# Interface mutations in a nanobody against a methyltransferase DNA-binding domain

The surface covered by the starting nanobody comprised a leucine-rich helix and tail at the target's C-terminus, a neighbouring helix bearing both charged and nonpolar side chains, and the N-terminal segment. The target was a methylated-DNA-[protein]-cysteine S-methyltransferase DNA binding domain-containing protein from Alteromonadales.

Target sequence: MIKHVESLSETDKLTPAERIWHTVRLIPPGKVAAYGKIADLAGLPGRARYVGYCLRNLPDSLTLPWHRVLLSSGQIAFKAGTPQAIRQQALLENEHVRVSNNRVNLTEFGWQPSLDVLLHELVF

Starting nanobody (VHH), numbered sequentially along the chain: QLQLVESGGGLVQAGGSMRLSCAASGSIFGKLYGWHRQAPGKQRELVAAILGSTPTEDDSVKGRFTISRDNTKNTVYLQMNSLKVEDTAVYYCARIRRLTKKIYYWGQGTQVTVSS

Predicted structure:
Amino acid sequence: MIKHVESLSETDKLTPAERIWHTVRLIPPGKVAAYGKIADLAGLPGRARYVGYCLRNLPDSLTLPWHRVLLSSGQIAFKAGTPQAIRQQALLENEHVRVSNNRVNLTEFGWQPSLDVLLHELVF
Amino acid sequence: QLQLVESGGGLVQAGGSMRLSCAASGSIFGKLYGWHRQAPGKQRELVAAILGSTPTEDDSVKGRFTISRDNTKNTVYLQMNSLKVEDTAVYYCARIRRLTKKIYYWGQGTQVTVSS
């Protein structure tokens, strides 16, 4: 057994919600991620519903690209035609993400984090 | 205490394929694992990592190497195709933790030798 330790003290006190918010902030413009993928990357596997809760309950002081988070099918979670769905579609289209029938093609626009992000930017 | 055991290395001709296995003594579910390699006189370098269901390979091996896992066997794999002489190295499996500090738990390594 060989163990090597590197200090990462700046991230050592994040709560589960803060890990989710941090992870969502890392989604680049023009890319999207499913709730379950955000849960995985935040070290909370199986907690997709909790991701939804955390995004609905953002502190007033935080601004995050919540519009880049979708259902696993690529659907916008808001019902088509509602003001919230229209807003999210507009934000995505501003970033050149194609939205059709309240849905984004995750094969085309899905976020694939680099090794650098996995190793250095995620907080778990 | 975590133990990682690599296997599957050996001698292979250029253009060939090989699959490395990393058996963990505990659950791998939801944890960050990586394959690193170290050629003689070179620094150890990360070539692939997997977190949950998200695999990622370094650009230098993208399209040729694929990392995967089997949670029921607590095993992480590296499938290496279209091998080149420059892929010759000792390959190490690692569990990587970064909640409070970045800690690497290394296996013993397995030699991969690619002959021309």
């Amino acid at each position: 057994m060989i163990k090597h330790v590197e200090s990462l003290s700046e991230t050592d006190k994040l709560t589960p919600a803060e890990r989710i918010w941090h992870t969502v902030r890392l989604i680049p413009p023009g890319k999207v991620a499913a709730y379950g993928k955000i849960a995985d990357l935040a070290g909370l596997p199986g907690r997709a519903r909790y991701v939804g809760y955390c995004l609905r309950n953002l502190p007033d002081s935080l601004t995050l690209p919540w519009h880049r988070v979708l259902l696993s099918s690529g659907q916008i979670a808001f019902k088509a035609g509602t003001p919230q769905a229209i807003r999210q579609q507009a934000l995505l289209e501003n970033e050149h993400v194609r939205v059709s029938n309240n849905r984004v093609n995750l094969t085309e626009f899905g976020w694939q984090p680099s090794l650098d992000v996995l190793l250095h930017e995620l907080v778990f | 205490q975590l133990q990682l055991v690599e296997s599957g290395g050996g001698l292979v001709q250029a253009g060939g394929s090989m699959r490395l296995s990393c058996a963990a003594s505990g659950s791998i579910f939801g944890k960050l694992y990586g394959w690193h390699r170290q050629a003689p006189g070179k620094q150890r370098e990360l070539v692939a990592a997997i977190l949950g269901s998200t695999p990622t390979e370094d650009d230098s091996v993208k399209g040729r190497f694929t990392i995967s896992r089997d949670n029921t066997k607590n095993t992480v794999y590296l499938q290496m195709n279209s091998l080149k002489v420059e892929d010759t190295a000792v390959y190490y499996c690692a569990r990587i933790r970064r909640l409070t500090k970045k800690i690497y738990y290394w296996g013993q390594g397995t030699q991969v030798t690619v002959s021309s």

All structures and binding outcomes were computed rather than measured.

Initially, CDR2 lay against target Lys37, Asp40, Leu41 and the stretch from Gln112 to Leu118. CDR3 reached the C-terminal helix and tail and formed backbone hydrogen bonds with the N-terminal segment. Each candidate was made by mutating the current lead, the best binder so far, and was compared with it.

## CDR2 and the flanks of CDR3

With G52A and L99Y, binding was predicted to be comparable. Ala52 rested against target Asp40, which glycine had only grazed. Leu99 had made little contact, whereas Tyr99 packed against target Phe124 and formed a backbone hydrogen bond with it. These added contacts brought no evident benefit, and neither mutation was kept.

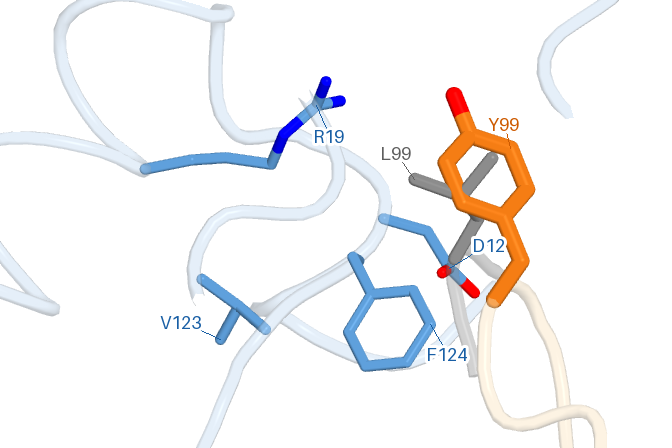
L99Y, with the old side chain in gray, the new one in orange, and target Asp12, Arg19, Val123 and Phe124 in blue. Here and below, any dashes link polar atoms that lie close in one sampled model; only those that persist from model to model count as bonds in the text.

After T54I and T56Y, the binder showed a loss in predicted affinity, and the pair was dropped. Ile54 retained threonine's contacts with target Lys37, Leu41 and Pro113. Tyr56 still met target Leu115 but lacked the packing on Ser114 and the hydrogen bond to the Pro113 backbone, and binder Leu46 left target Leu119. The missing bond was a plausible cause, although neither mutation was isolated.

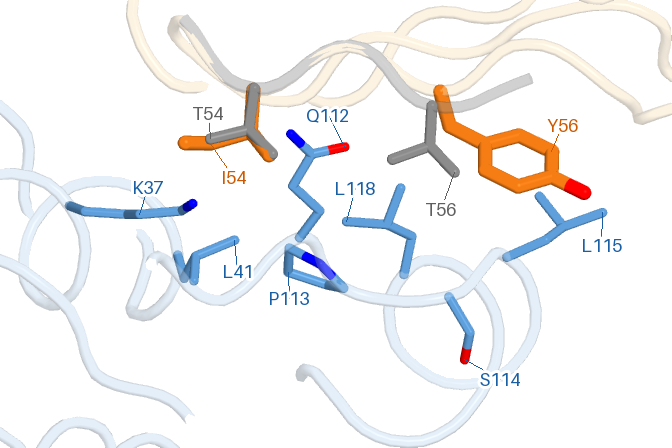
T54I and T56Y with target Lys37, Leu41, Pro113, Ser114 and Leu115.

For the G52I and Y105W candidate, modelled binding deteriorated, so the lead stood. Ile52 added packing on target Asp40 and Pro45, while Trp105 gave up tyrosine's packing on target Met1. Binder Arg98 gained contacts with target Glu121. The loss could not be assigned to either mutation.

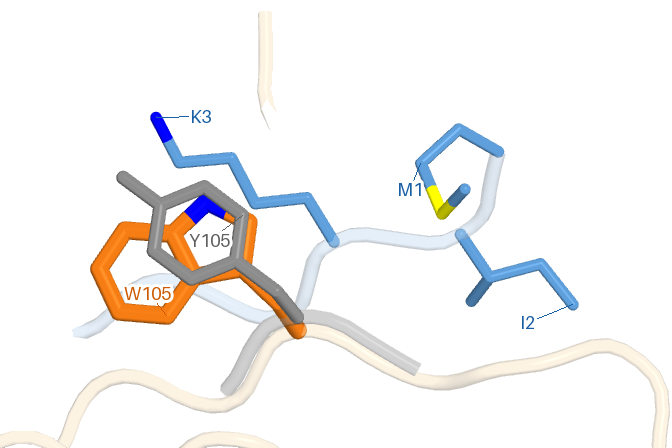
Y105W beside target Met1, Ile2 and Lys3.

Under S53T, predicted binding was essentially unaffected, and serine stayed. Ser53 had formed a hydrogen bond with target Asp40, which Thr53 scarcely reached. That bond probably contributed little, as is common where water competes for polar groups.

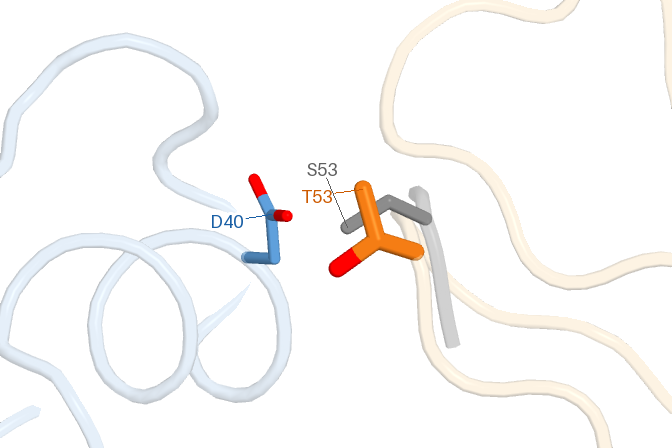
S53T beside target Asp40.

P55A and E57Y, applied together, yielded a binder predicted to be tighter, which became the current lead. Ala55 lost proline's backbone hydrogen bond to target Gln112, and position 57 remained at the margin of target Leu115. Binder Thr56 replaced Leu51 against target Leu118, and binder Asp58 left target Leu115. The loop may have settled differently, but the mutated residues' own contacts did not explain the gain.

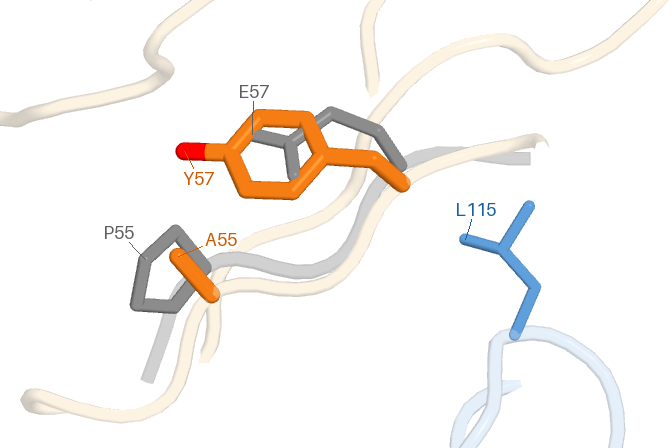
P55A and E57Y with target Leu115.

Computed binding under T54F was preserved. Phe54 added target Lys37 and Gln112 to the Leu41 and Pro113 contacts that threonine made in this lead, while binder Leu51 withdrew from target Asp40 and Phe124. Gains and losses may have cancelled, and Thr54 remained.

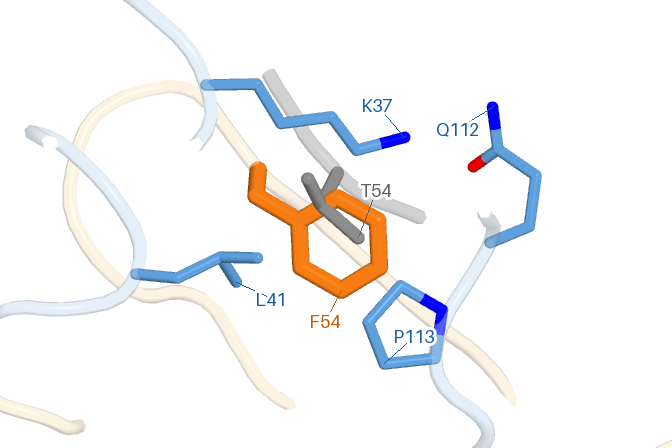
T54F among target Lys37, Leu41, Gln112 and Pro113.

## The CDR3 turn and the patch around target Leu41

With L99G, binding was expected to be better, and this candidate became the current lead. Leu99 had brushed target Ser9 and Glu10, and Gly99 lay just as lightly against Asp12 and Val123. The pose shifted, bringing binder Thr54 onto target Lys37 while binder Leu32 and Leu51 left target Leu118 and Phe124, respectively. Glycine permits backbone angles that other residues disfavor, so the benefit may have come from loop conformation.

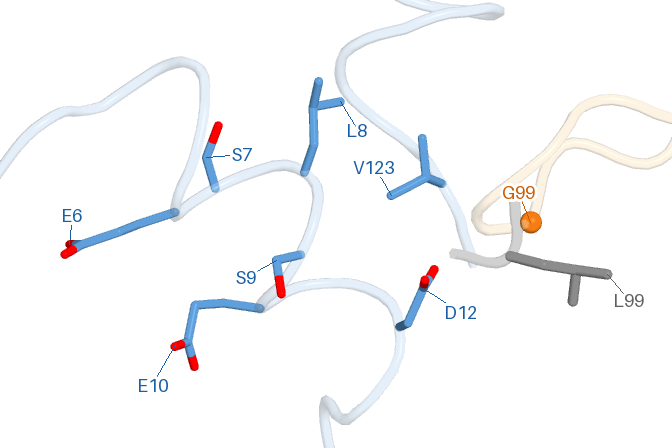
L99G with target Glu6 through Glu10, Asp12 and Val123.

After K101G, the binder showed a large loss in predicted affinity, and lysine was retained. Lys101 had held no consistent contact, and Gly101 only skimmed target Leu119 and His120. However, the binder moved: Lys102 lost both of those target residues and Arg98 lost its bond to the target Leu118 backbone. New contacts, including a backbone bond from Gly99 to target Leu119, did not compensate. A second glycine may have left the turn too flexible to position its neighbours.

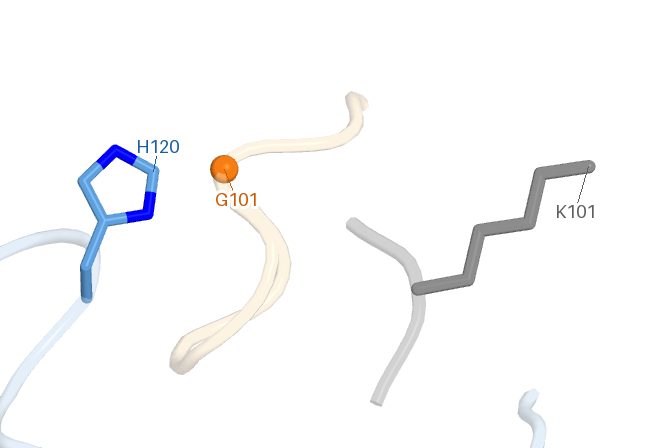
K101G near target His120, with the old binder laid onto the new pose.

For the L51E and G99V candidate, modelled binding deteriorated sharply, and both were discarded. Leu51 had packed against target Asp40 and Leu41, whereas Glu51 kept only Leu41. Val99 met target Lys13 in an altered pose. A carboxylate near Asp40 could have been repelled, and a branched residue could have restricted the turn, but the two effects were not separable.

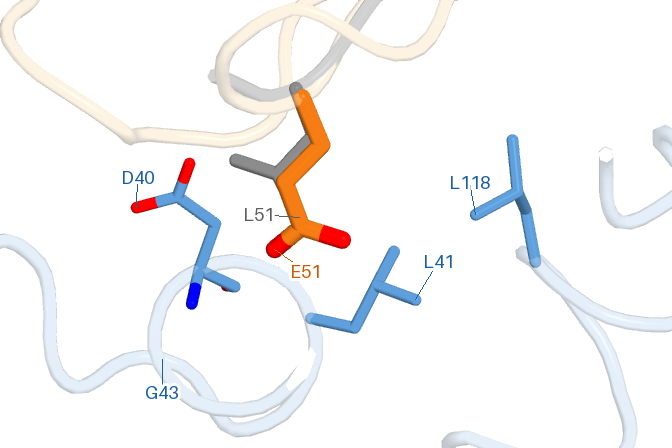
L51E with target Asp40, Leu41, Gly43 and Leu118.

Under G52A and R98E, predicted binding was far worse, and the lead was unchanged. Arg98 had packed against target Leu122 and bonded to the backbones of Leu118 and Leu122, while Glu98 merely grazed Phe124 in a shifted pose. Ala52 again met target Asp40. Because G52A had been tolerated in an earlier pair, R98E was the likelier cause, perhaps because a carboxylate is poorly suited to a site lined with backbone carbonyls.

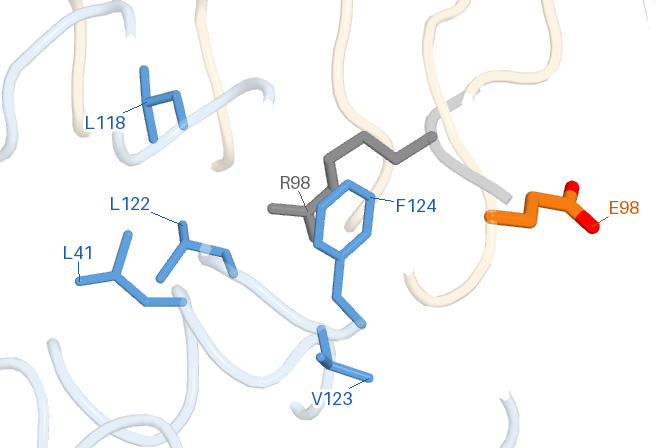
R98E with target Leu41, Leu118, Leu122, Val123 and Phe124.

## CDR2 at the start of the C-terminal helix

T54S yielded a binder predicted to be looser and was not adopted in this form. Ser54 kept target Pro113 but lost Lys37 and Leu41, suggesting that threonine's methyl group supplied useful packing in this lead.

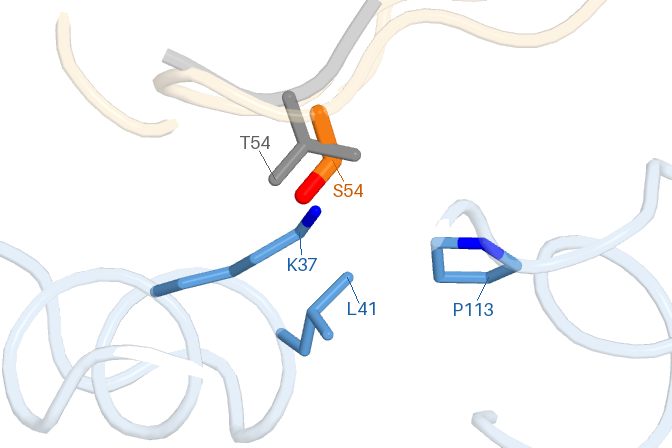
T54S with target Lys37, Leu41 and Pro113.

Computed binding under T54W and K102S was severely impaired, and neither was kept. Trp54 retained threonine's partners and added target Leu118. Ser102 lost lysine's hydrogen bond to target His120 and most of its contact with Leu119, from which binder Leu46 and Ile96 also withdrew. Uncovering Leu119 probably mattered, whether the bulky tryptophan or the short serine was responsible.

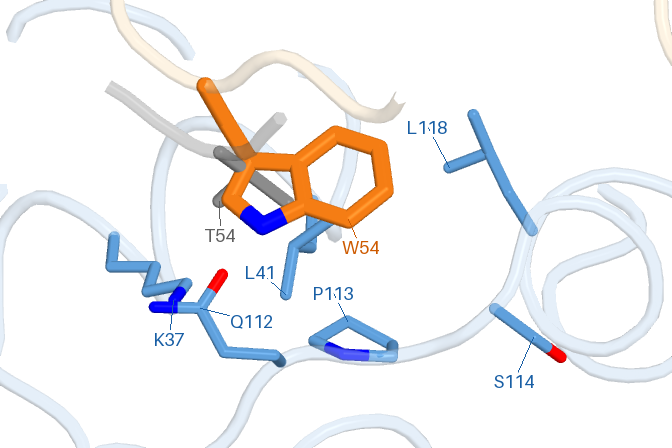
T54W among target Lys37, Leu41, Pro113 and Leu118.

With A55Y and Y57V, binding was predicted to be comparable, and the lead stood. Old and new residues alike stayed at the fringe of target Gln112 and Leu115, consistent with tolerant positions, although binder Thr56 lost its packing on target Leu118.

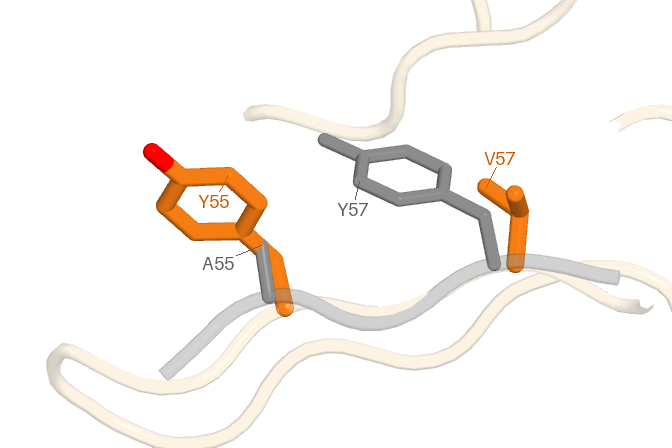
A55Y and Y57V, with no target residue near enough to draw.

After A55S, predicted affinity was on a par with the current lead, and alanine stayed. Serine, like alanine, hardly reached target Gln112, and its hydroxyl found no partner on the target.

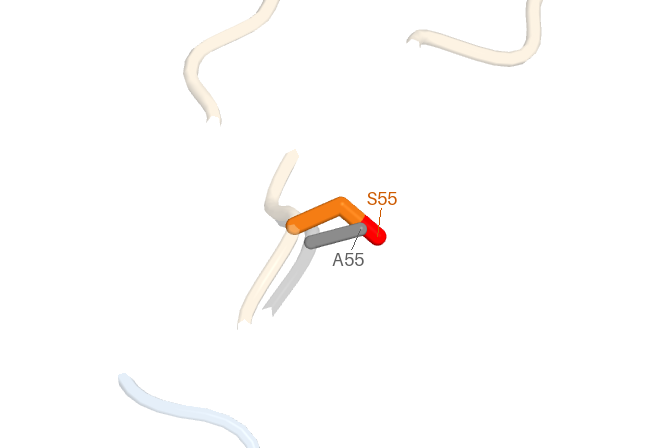
A55S, with no target residue within drawing range.

For the T54S and T56D candidate, modelled binding improved, and both mutations were carried forward. Ser54 again kept only target Pro113. Thr56 had bonded to the target Pro113 backbone and packed against Leu115 and Leu118. Asp56 instead bonded to the Leu115 backbone and packed against Ser114 and Leu115, while binder Leu32 regained target Leu118. Since T54S alone had been unfavorable in the same lead, the gain pointed to T56D. Its carboxylate plausibly capped the helix, whose first turn exposes backbone NH groups and favors negative charge.

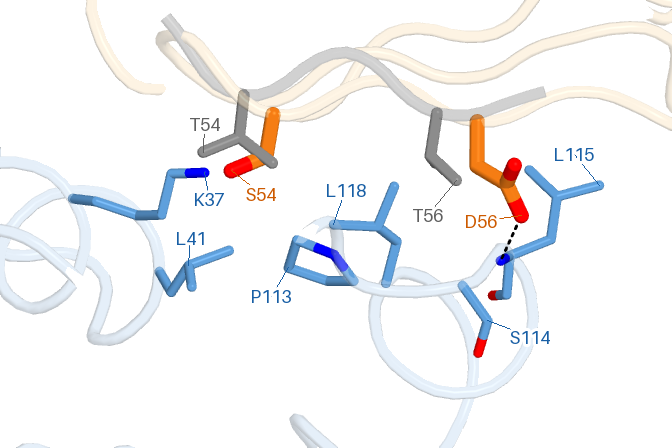
T56D and T54S with target Lys37, Leu41, Pro113, Ser114, Leu115 and Leu118.

## CDR3 at the C-terminal tail

Under R98I, predicted binding was about the same, and arginine remained. Arg98 had bonded to the backbones of target Leu41, Leu118, Leu122 and Phe124 and packed against Leu122 and Val123. Ile98 made none of those bonds but packed against Leu122 and Phe124, and binder Leu51 also reached target Phe124. Nonpolar packing apparently could substitute for the hydrogen bonds.

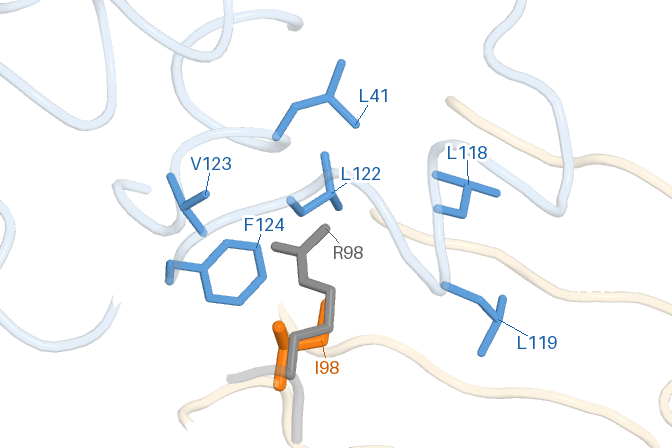
R98I with target Leu41, Leu118, Leu122, Val123 and Phe124.

## The assembled interface

The best design carried T54S, P55A, T56D, E57Y and L99G. It was predicted to bind far better than the starting nanobody, and its interface was modelled with confidence.

Final sequence: QLQLVESGGGLVQAGGSMRLSCAASGSIFGKLYGWHRQAPGKQRELVAAILGSSADYDDSVKGRFTISRDNTKNTVYLQMNSLKVEDTAVYYCARIRRGTKKIYYWGQGTQVTVSS

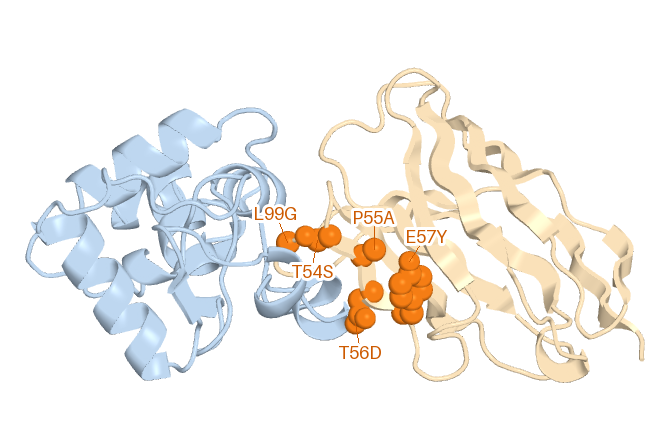
The final complex, with the target in pale blue, the binder in pale orange and side chains that differ from the start as orange spheres.

The predictions favored nonpolar cover for the target's leucines: binder Leu46 on Leu115 and Leu119, Ile96 on Leu119, Leu32 on Leu118 and Leu51 on Leu41, with Phe29 on nearby Pro45. They also favored aspartate at binder position 56, beside the start of the C-terminal helix, and glycine at 99. Position 98 accepted either arginine or isoleucine against the target's tail, and binder Lys102 spanned target Leu119 and His120. Binder positions 53, 55 and 57 tolerated change, whereas serine at 54 was favored only in combination with Asp56.

The predictions argued against glycine at 101 and, less certainly because they came in pairs, against glutamate at 51 or 98, tyrosine at 56, and tryptophan at 54 together with serine at 102. Larger side chains that simply added contacts gave no predicted advantage.